The target is a BglG-family transcriptional antiterminator of the lichenan operon from Streptococcus, possibly just one domain of it. The site is a mostly helical surface with a loop alongside, mixing hydrophobic side chains with polar and acidic ones.

Target sequence: MIGYYEINDEKLKGIDFIVSSIDLSNLIFNIPVFTVSVFLTDEELQEIKHGISHLNTSTSLRKMEDETSELSVREVFDDYFSKEAFFILSNVSKDEVLRKLVKSISKHENDQFEKRMLDMMKQREAMSSIVFGEHIAVPHPMKVVGSKHHFAVALIQDELLWDDQYPSIKIVFLMSMSIHENDGLPELTSAIVDLVDEPDLQEQMLACQSFEEFRTLFFKIKER

The binder is a nanobody (VHH) that starts as: DVQLVESGGGSVQAGGSLRLSCAASGKIRSSYAMGWFRQAPGKEREGVAAGDRFQQYTYYADSVKGRFTVSLDNAENTVYLQMNSLKPEDTALYYCAAVRNFLYLDLDPNNVAYWGQGTQVTVSS

Every structure here, and every gain, loss or lack of effect, is a computational estimate rather than a measurement. Numbering is sequential along each chain, not an antibody scheme. Each step edits the best design so far, called the parent.

## Step 1: S30F/L103Y/Y104F

If S30F/L103Y/Y104F is made, binding is predicted to be far poorer. In the parent, S30 in CDR1 rests on target V193 and hydrogen bonds to target D197. In CDR3, L103 and Y104 both lie against target F39 and T189, with Y104 also reaching target L40, L185 and P186.

The variant cannot be placed reliably on the target, so there are no new contacts to read. Added bulk or lost hydroxyls could be responsible, but the edits cannot be separated here.

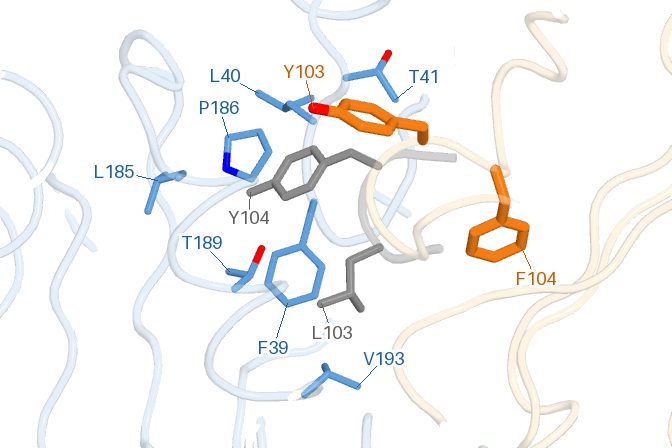
L103Y and Y104F laid onto the parent's pose near target F39, L185, P186 and T189, with old side chains gray, new ones orange and target residues blue. Here and below, any dashes link polar atoms that lie close in one sampled model; only those that persist from model to model count as bonds in the text.

## Step 2: L105Q

Should L105Q be made, recognition of the target is expected to deteriorate. L105 in CDR3 only grazes target T41, and glutamine finds no lasting partner. The pose shifts, adding a backbone hydrogen bond between binder Q56 and target S128 and bringing binder N101 against target P186. These contacts don't explain the loss, and the edit is dropped.

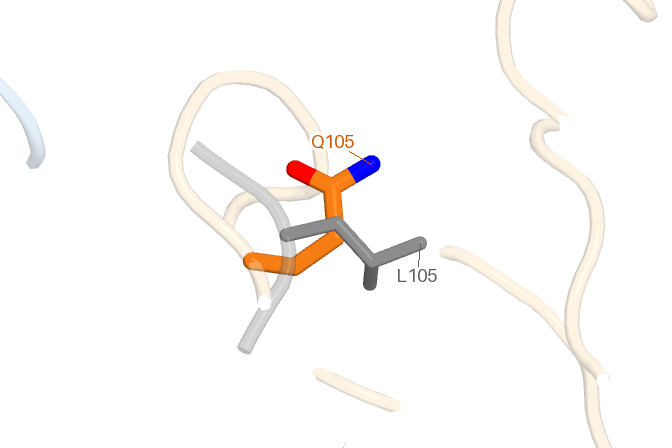
L105Q, with the old binder laid onto the new pose and no target residue near enough to draw.

## Step 3: N101G/L107I/N111D

Consider N101G/L107I/N111D. Relative to the parent, predicted affinity is lowered. Binder N101 hydrogen bonds to the backbone of target P186 and leans on target S190, and glycine does neither. Binder position 107 has no steady contact either way, while the new D111 sits near the like charge of target D66.

In the shifted pose, binder S31 gains a hydrogen bond to target S190, but binder Y104 leaves target L185 and T189. Lost contacts, a looser CDR3 and repulsion are all plausible causes.

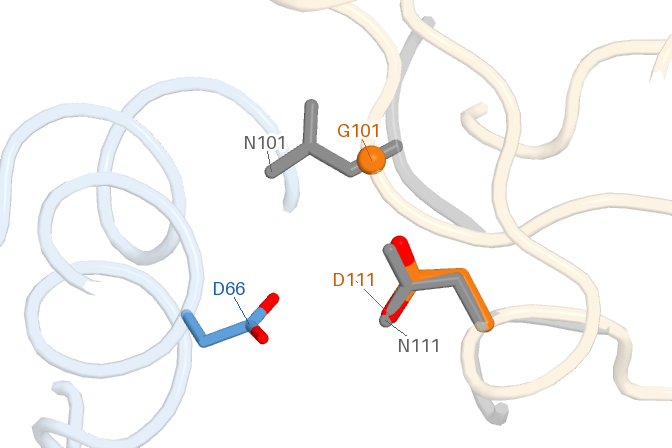
N101G and N111D with target D66, the old binder laid onto the new pose.

## Step 4: Q55G/Q56T/N101D

If Q55G/Q56T/N101D is made, binding is expected to be much poorer. In CDR2, Q55 has no stable contact, but Q56 hydrogen bonds to the backbone of target S129 and V131 and lies against target F132.

No dependable pose emerges. Branched threonine may fit that loop badly, and aspartate at binder position 101 cannot donate a hydrogen bond to the target backbone as asparagine can. Neither explanation is tested alone.

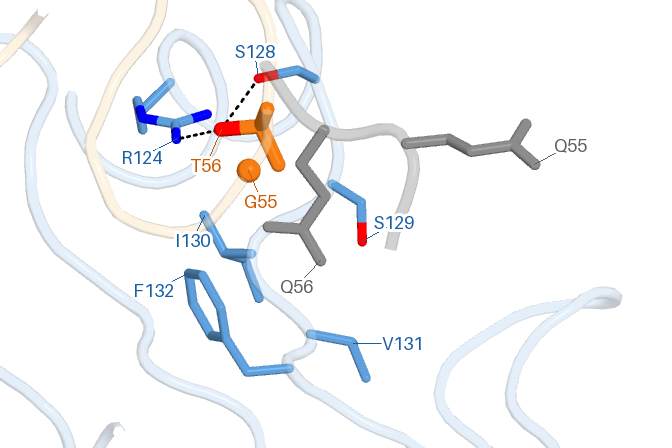
Q56T and Q55G beside target R124 and the loop from S128 to F132.

## Step 5: R29Y/Y57Q/L103I

Should R29Y/Y57Q/L103I be made, recognition is predicted to worsen. Binder R29 forms a salt bridge with target D194, whereas tyrosine holds on to nothing. Binder position 57 trades packing against target V38 for a faint touch on target R124.

The nanobody docks differently, with its I103 among target F132, V138, T189 and V193. That hydrophobic packing apparently fails to offset the other changes.

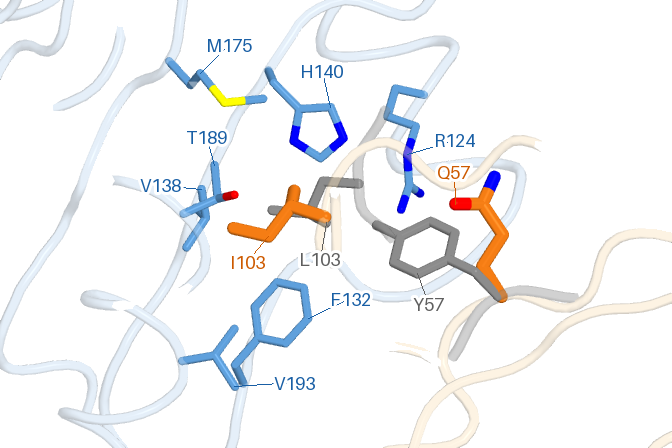
L103I and Y57Q near target R124, F132, V138, T189 and V193, the old binder laid onto the new pose.

## Step 6: Y104T

Consider Y104T. Computed affinity falls below that of the parent, still the starting design. The tyrosine spans target F39, L40, L185, P186 and T189, while threonine merely brushes the last two. The pose shifts, and binder Q56 gains a backbone hydrogen bond to target S128. On this parent, the small side chain seems to sit too loosely to replace the ring.

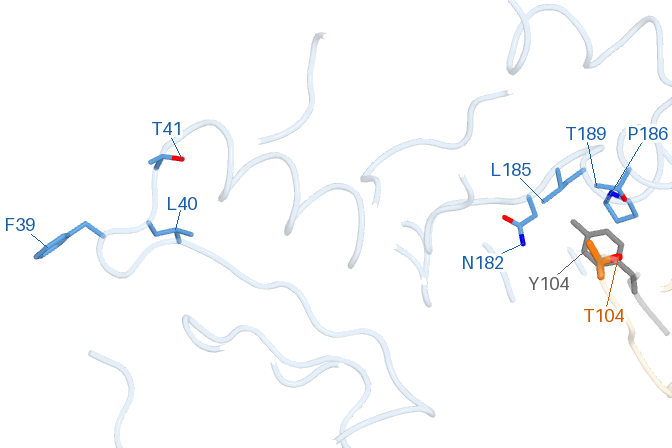
Y104T with target F39, L40, L185, P186 and T189.

## Step 7: S30T

If S30T is made, modelled binding is far poorer. Threonine keeps a hydroxyl like the one serine offers target D197, yet the variant has no trustworthy pose. A reasonable inference is that the space against target V193 is too tight for an extra methyl group.

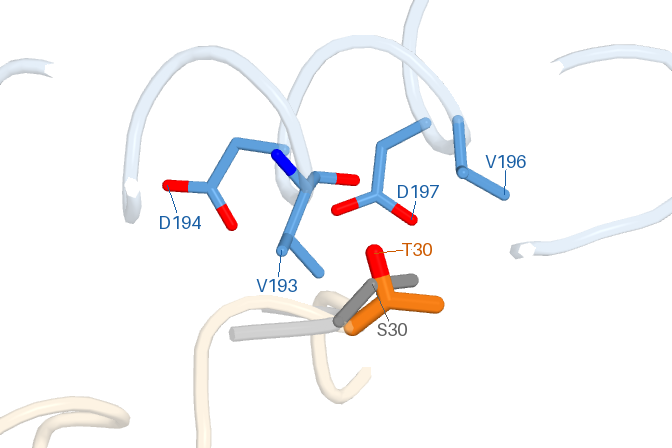
S30T laid onto the parent's pose, with target V193, D194, V196 and D197.

## Step 8: S31N

Should S31N be made, recognition is expected to deteriorate sharply. Binder S31 nestles against target S190 and V193, and hydrogen bonds to target D194 through both backbone and side chain. The variant's placement is uncertain. Asparagine is polar too, but probably too large for such a close approach to the helix.

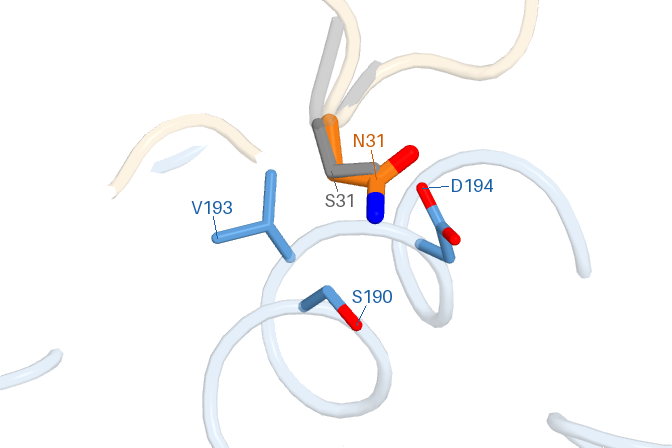
S31N laid onto the parent's pose, with target S190, V193 and D194.

## Step 9: Q56N

Consider Q56N. Predicted affinity is raised, and this becomes the parent. Asparagine keeps glutamine's hydrogen bonds to the backbone of target S129 and V131, adds backbone hydrogen bonds to target R124 and S128, and rests on target S129 instead of F132.

As the pose adjusts, binder F54 reaches target G133 and binder N101 settles on target P186, though binder Y104 leaves target T189. The shorter amide may draw CDR2 closer to the target loop while preserving its chemistry.

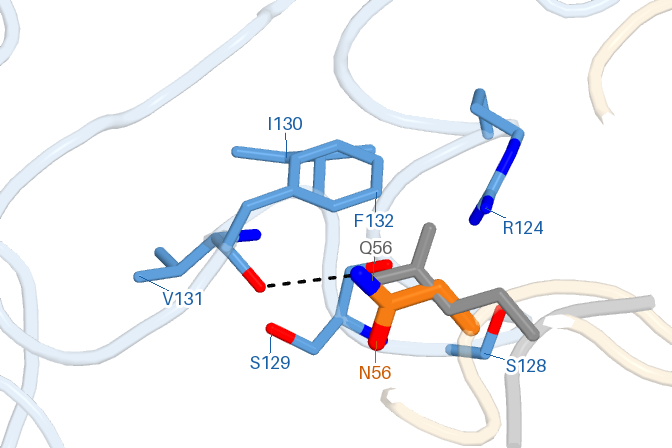
Q56N with target R124, S128, S129, V131 and F132.

## Step 10: F54W

If F54W is made, binding is predicted to be much poorer, so the parent stays. Either ring at this CDR2 position covers target F132, G133, V193 and V196. The pose moves, perhaps to accommodate the larger indole, but the unchanged partners don't explain the drop.

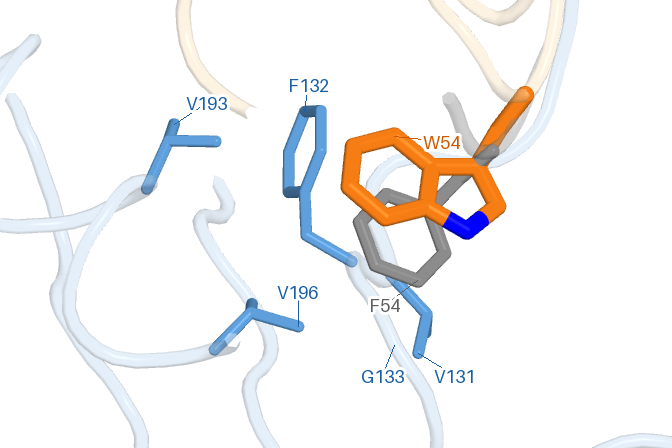
F54W with target F132, G133, V193 and V196.

## Step 11: S30A/F54W/L107I

Should S30A/F54W/L107I be made, recognition is expected to improve, and all three edits carry forward. Binder position 30 gives up its hydrogen bonds to target D197, and alanine instead touches target V193 and makes a backbone hydrogen bond to target D194. Binder W54 keeps phenylalanine's partners, and position 107 still has none.

Elsewhere, binder R53 gains a salt bridge with target D197, while binder N56 and L103 meet target F132 and V193 respectively. Since F54W alone fares badly, its companions evidently matter. Alanine may free D197 for the arginine, but an indirect contribution from L107I cannot be excluded.

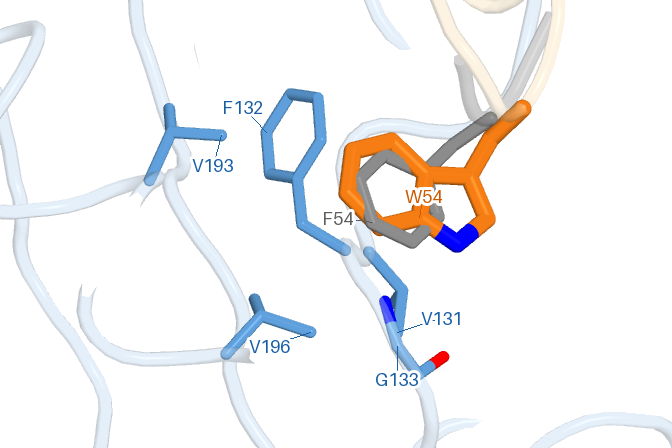
F54W beside target V131, F132, G133, V193 and V196.

## Step 12: N56W

Consider N56W. Modelled affinity is greatly lowered. Tryptophan retains contact with target F132 but loses asparagine's hydrogen bonds to target R124, S128, S129 and V131. The pose shifts, taking binder W54 off target G133 and V196, and binder Y57 off target F132.

Binder K27 and R29 gain hydrogen bonds to the backbone of target D197 and K222 respectively, and binder L103 meets target F29. These seem a poor exchange for the polar network along the loop.

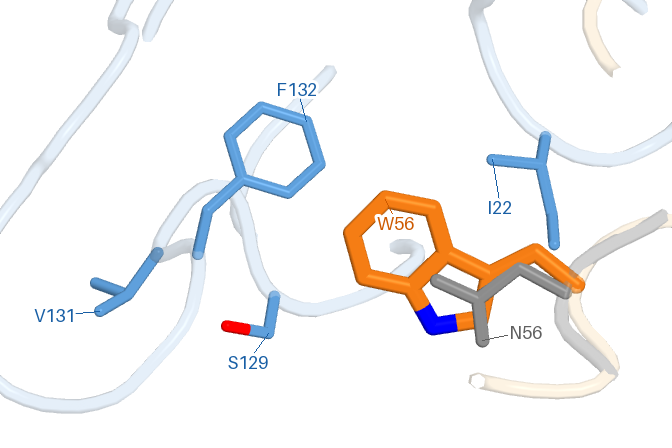
N56W with target I22, S129, V131 and F132, the old binder laid onto the new pose.

## Step 13: D52L

If D52L is made, binding is expected to be far poorer. Binder D52 only skims target F132, and the leucine variant yields no convincing pose. So light a contact doesn't explain this, though the aspartate may help shape CDR2.

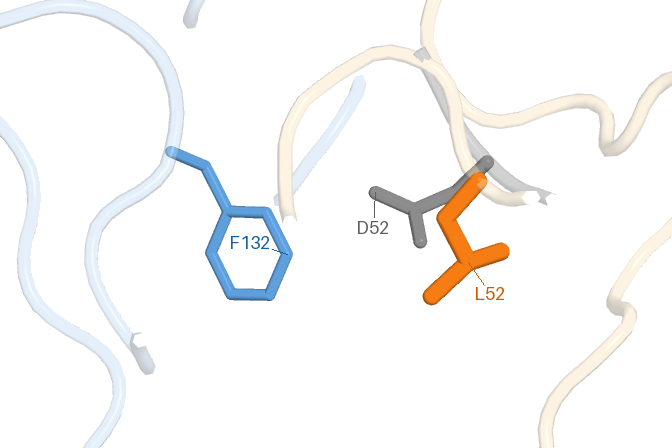
D52L laid onto the parent's pose, beside target F132.

## Step 14: Y104T

Should Y104T be made on the current parent, recognition is predicted to improve, and the edit is kept. Here the tyrosine lies against target M177, L185 and P186, no longer F39 and L40. Threonine gives up M177, retains L185 and P186, and adds a hydrogen bond to target T189.

The same edit loses in step 6. The intervening edits have probably reseated CDR3, so that the ring contributes less and a short hydroxyl side chain can reach a partner.

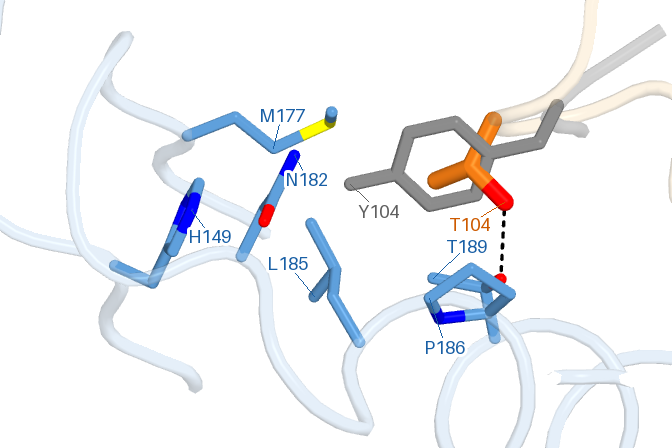
Y104T with target M177, L185, P186 and T189.

## Step 15: D106N

Consider D106N. Computed affinity is about the same, and the parent is retained. Neither side chain at this CDR3 position holds a steady contact, which suggests its charge matters little in this pose.

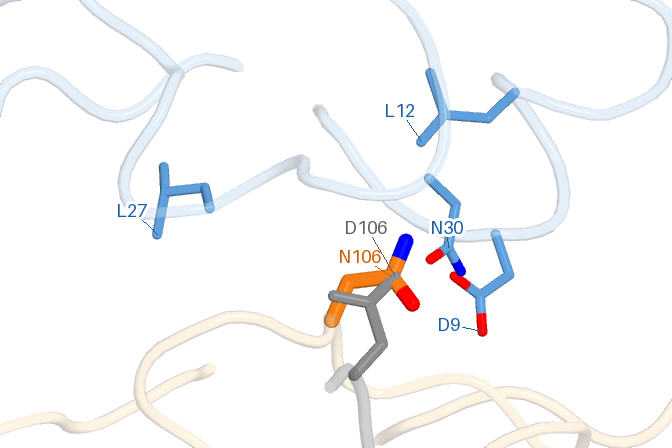
D106N with target D9, L12, L27 and N30.

## The resulting design

The best design comes from step 14 and carries S30A/F54W/Q56N/Y104T/L107I. It is predicted to bind far better than the start, with a confidently modelled interface.

Final sequence: DVQLVESGGGSVQAGGSLRLSCAASGKIRASYAMGWFRQAPGKEREGVAAGDRWQNYTYYADSVKGRFTVSLDNAENTVYLQMNSLKPEDTALYYCAAVRNFLTLDIDPNNVAYWGQGTQVTVSS

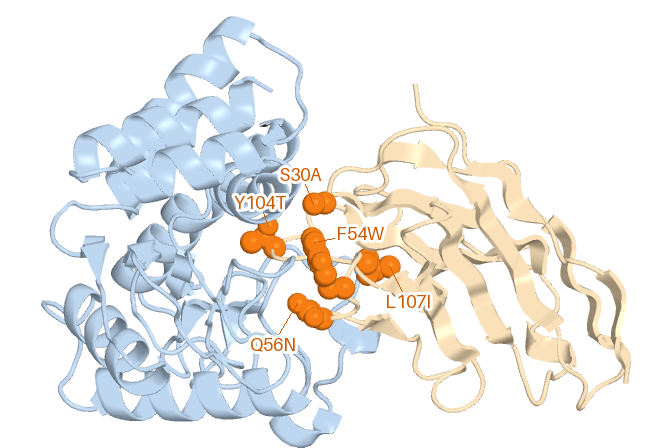
The whole final complex, target pale blue and binder pale orange, with side chains that differ from the start as orange spheres.

## What this target wants

In CDR1, the predictions favor small residues, A30 and S31, against the target helix at V193 and D194. Binder R29 and R53 supply positive partners for target D194 and D197.

In CDR2, they favor a short amide at 56 to hydrogen bond along the target loop, and an aromatic at 54 over target F132, V193 and V196. Tryptophan there is favored only alongside S30A/L107I.

In CDR3, the favored design uses hydrophobic F102 on target F132 and V193, and L103 on target M175 and T189. Binder N101 and T104 supply hydrogen bonds around target P186 and T189, with threonine preferred only after the other retained edits.

The predictions argue against enlarging binder positions 30, 31 or 56, putting leucine at 52 or glutamine at 105, and, less certainly, replacing R29 or N101. They also suggest retesting a rejected edit once the surrounding interface has changed.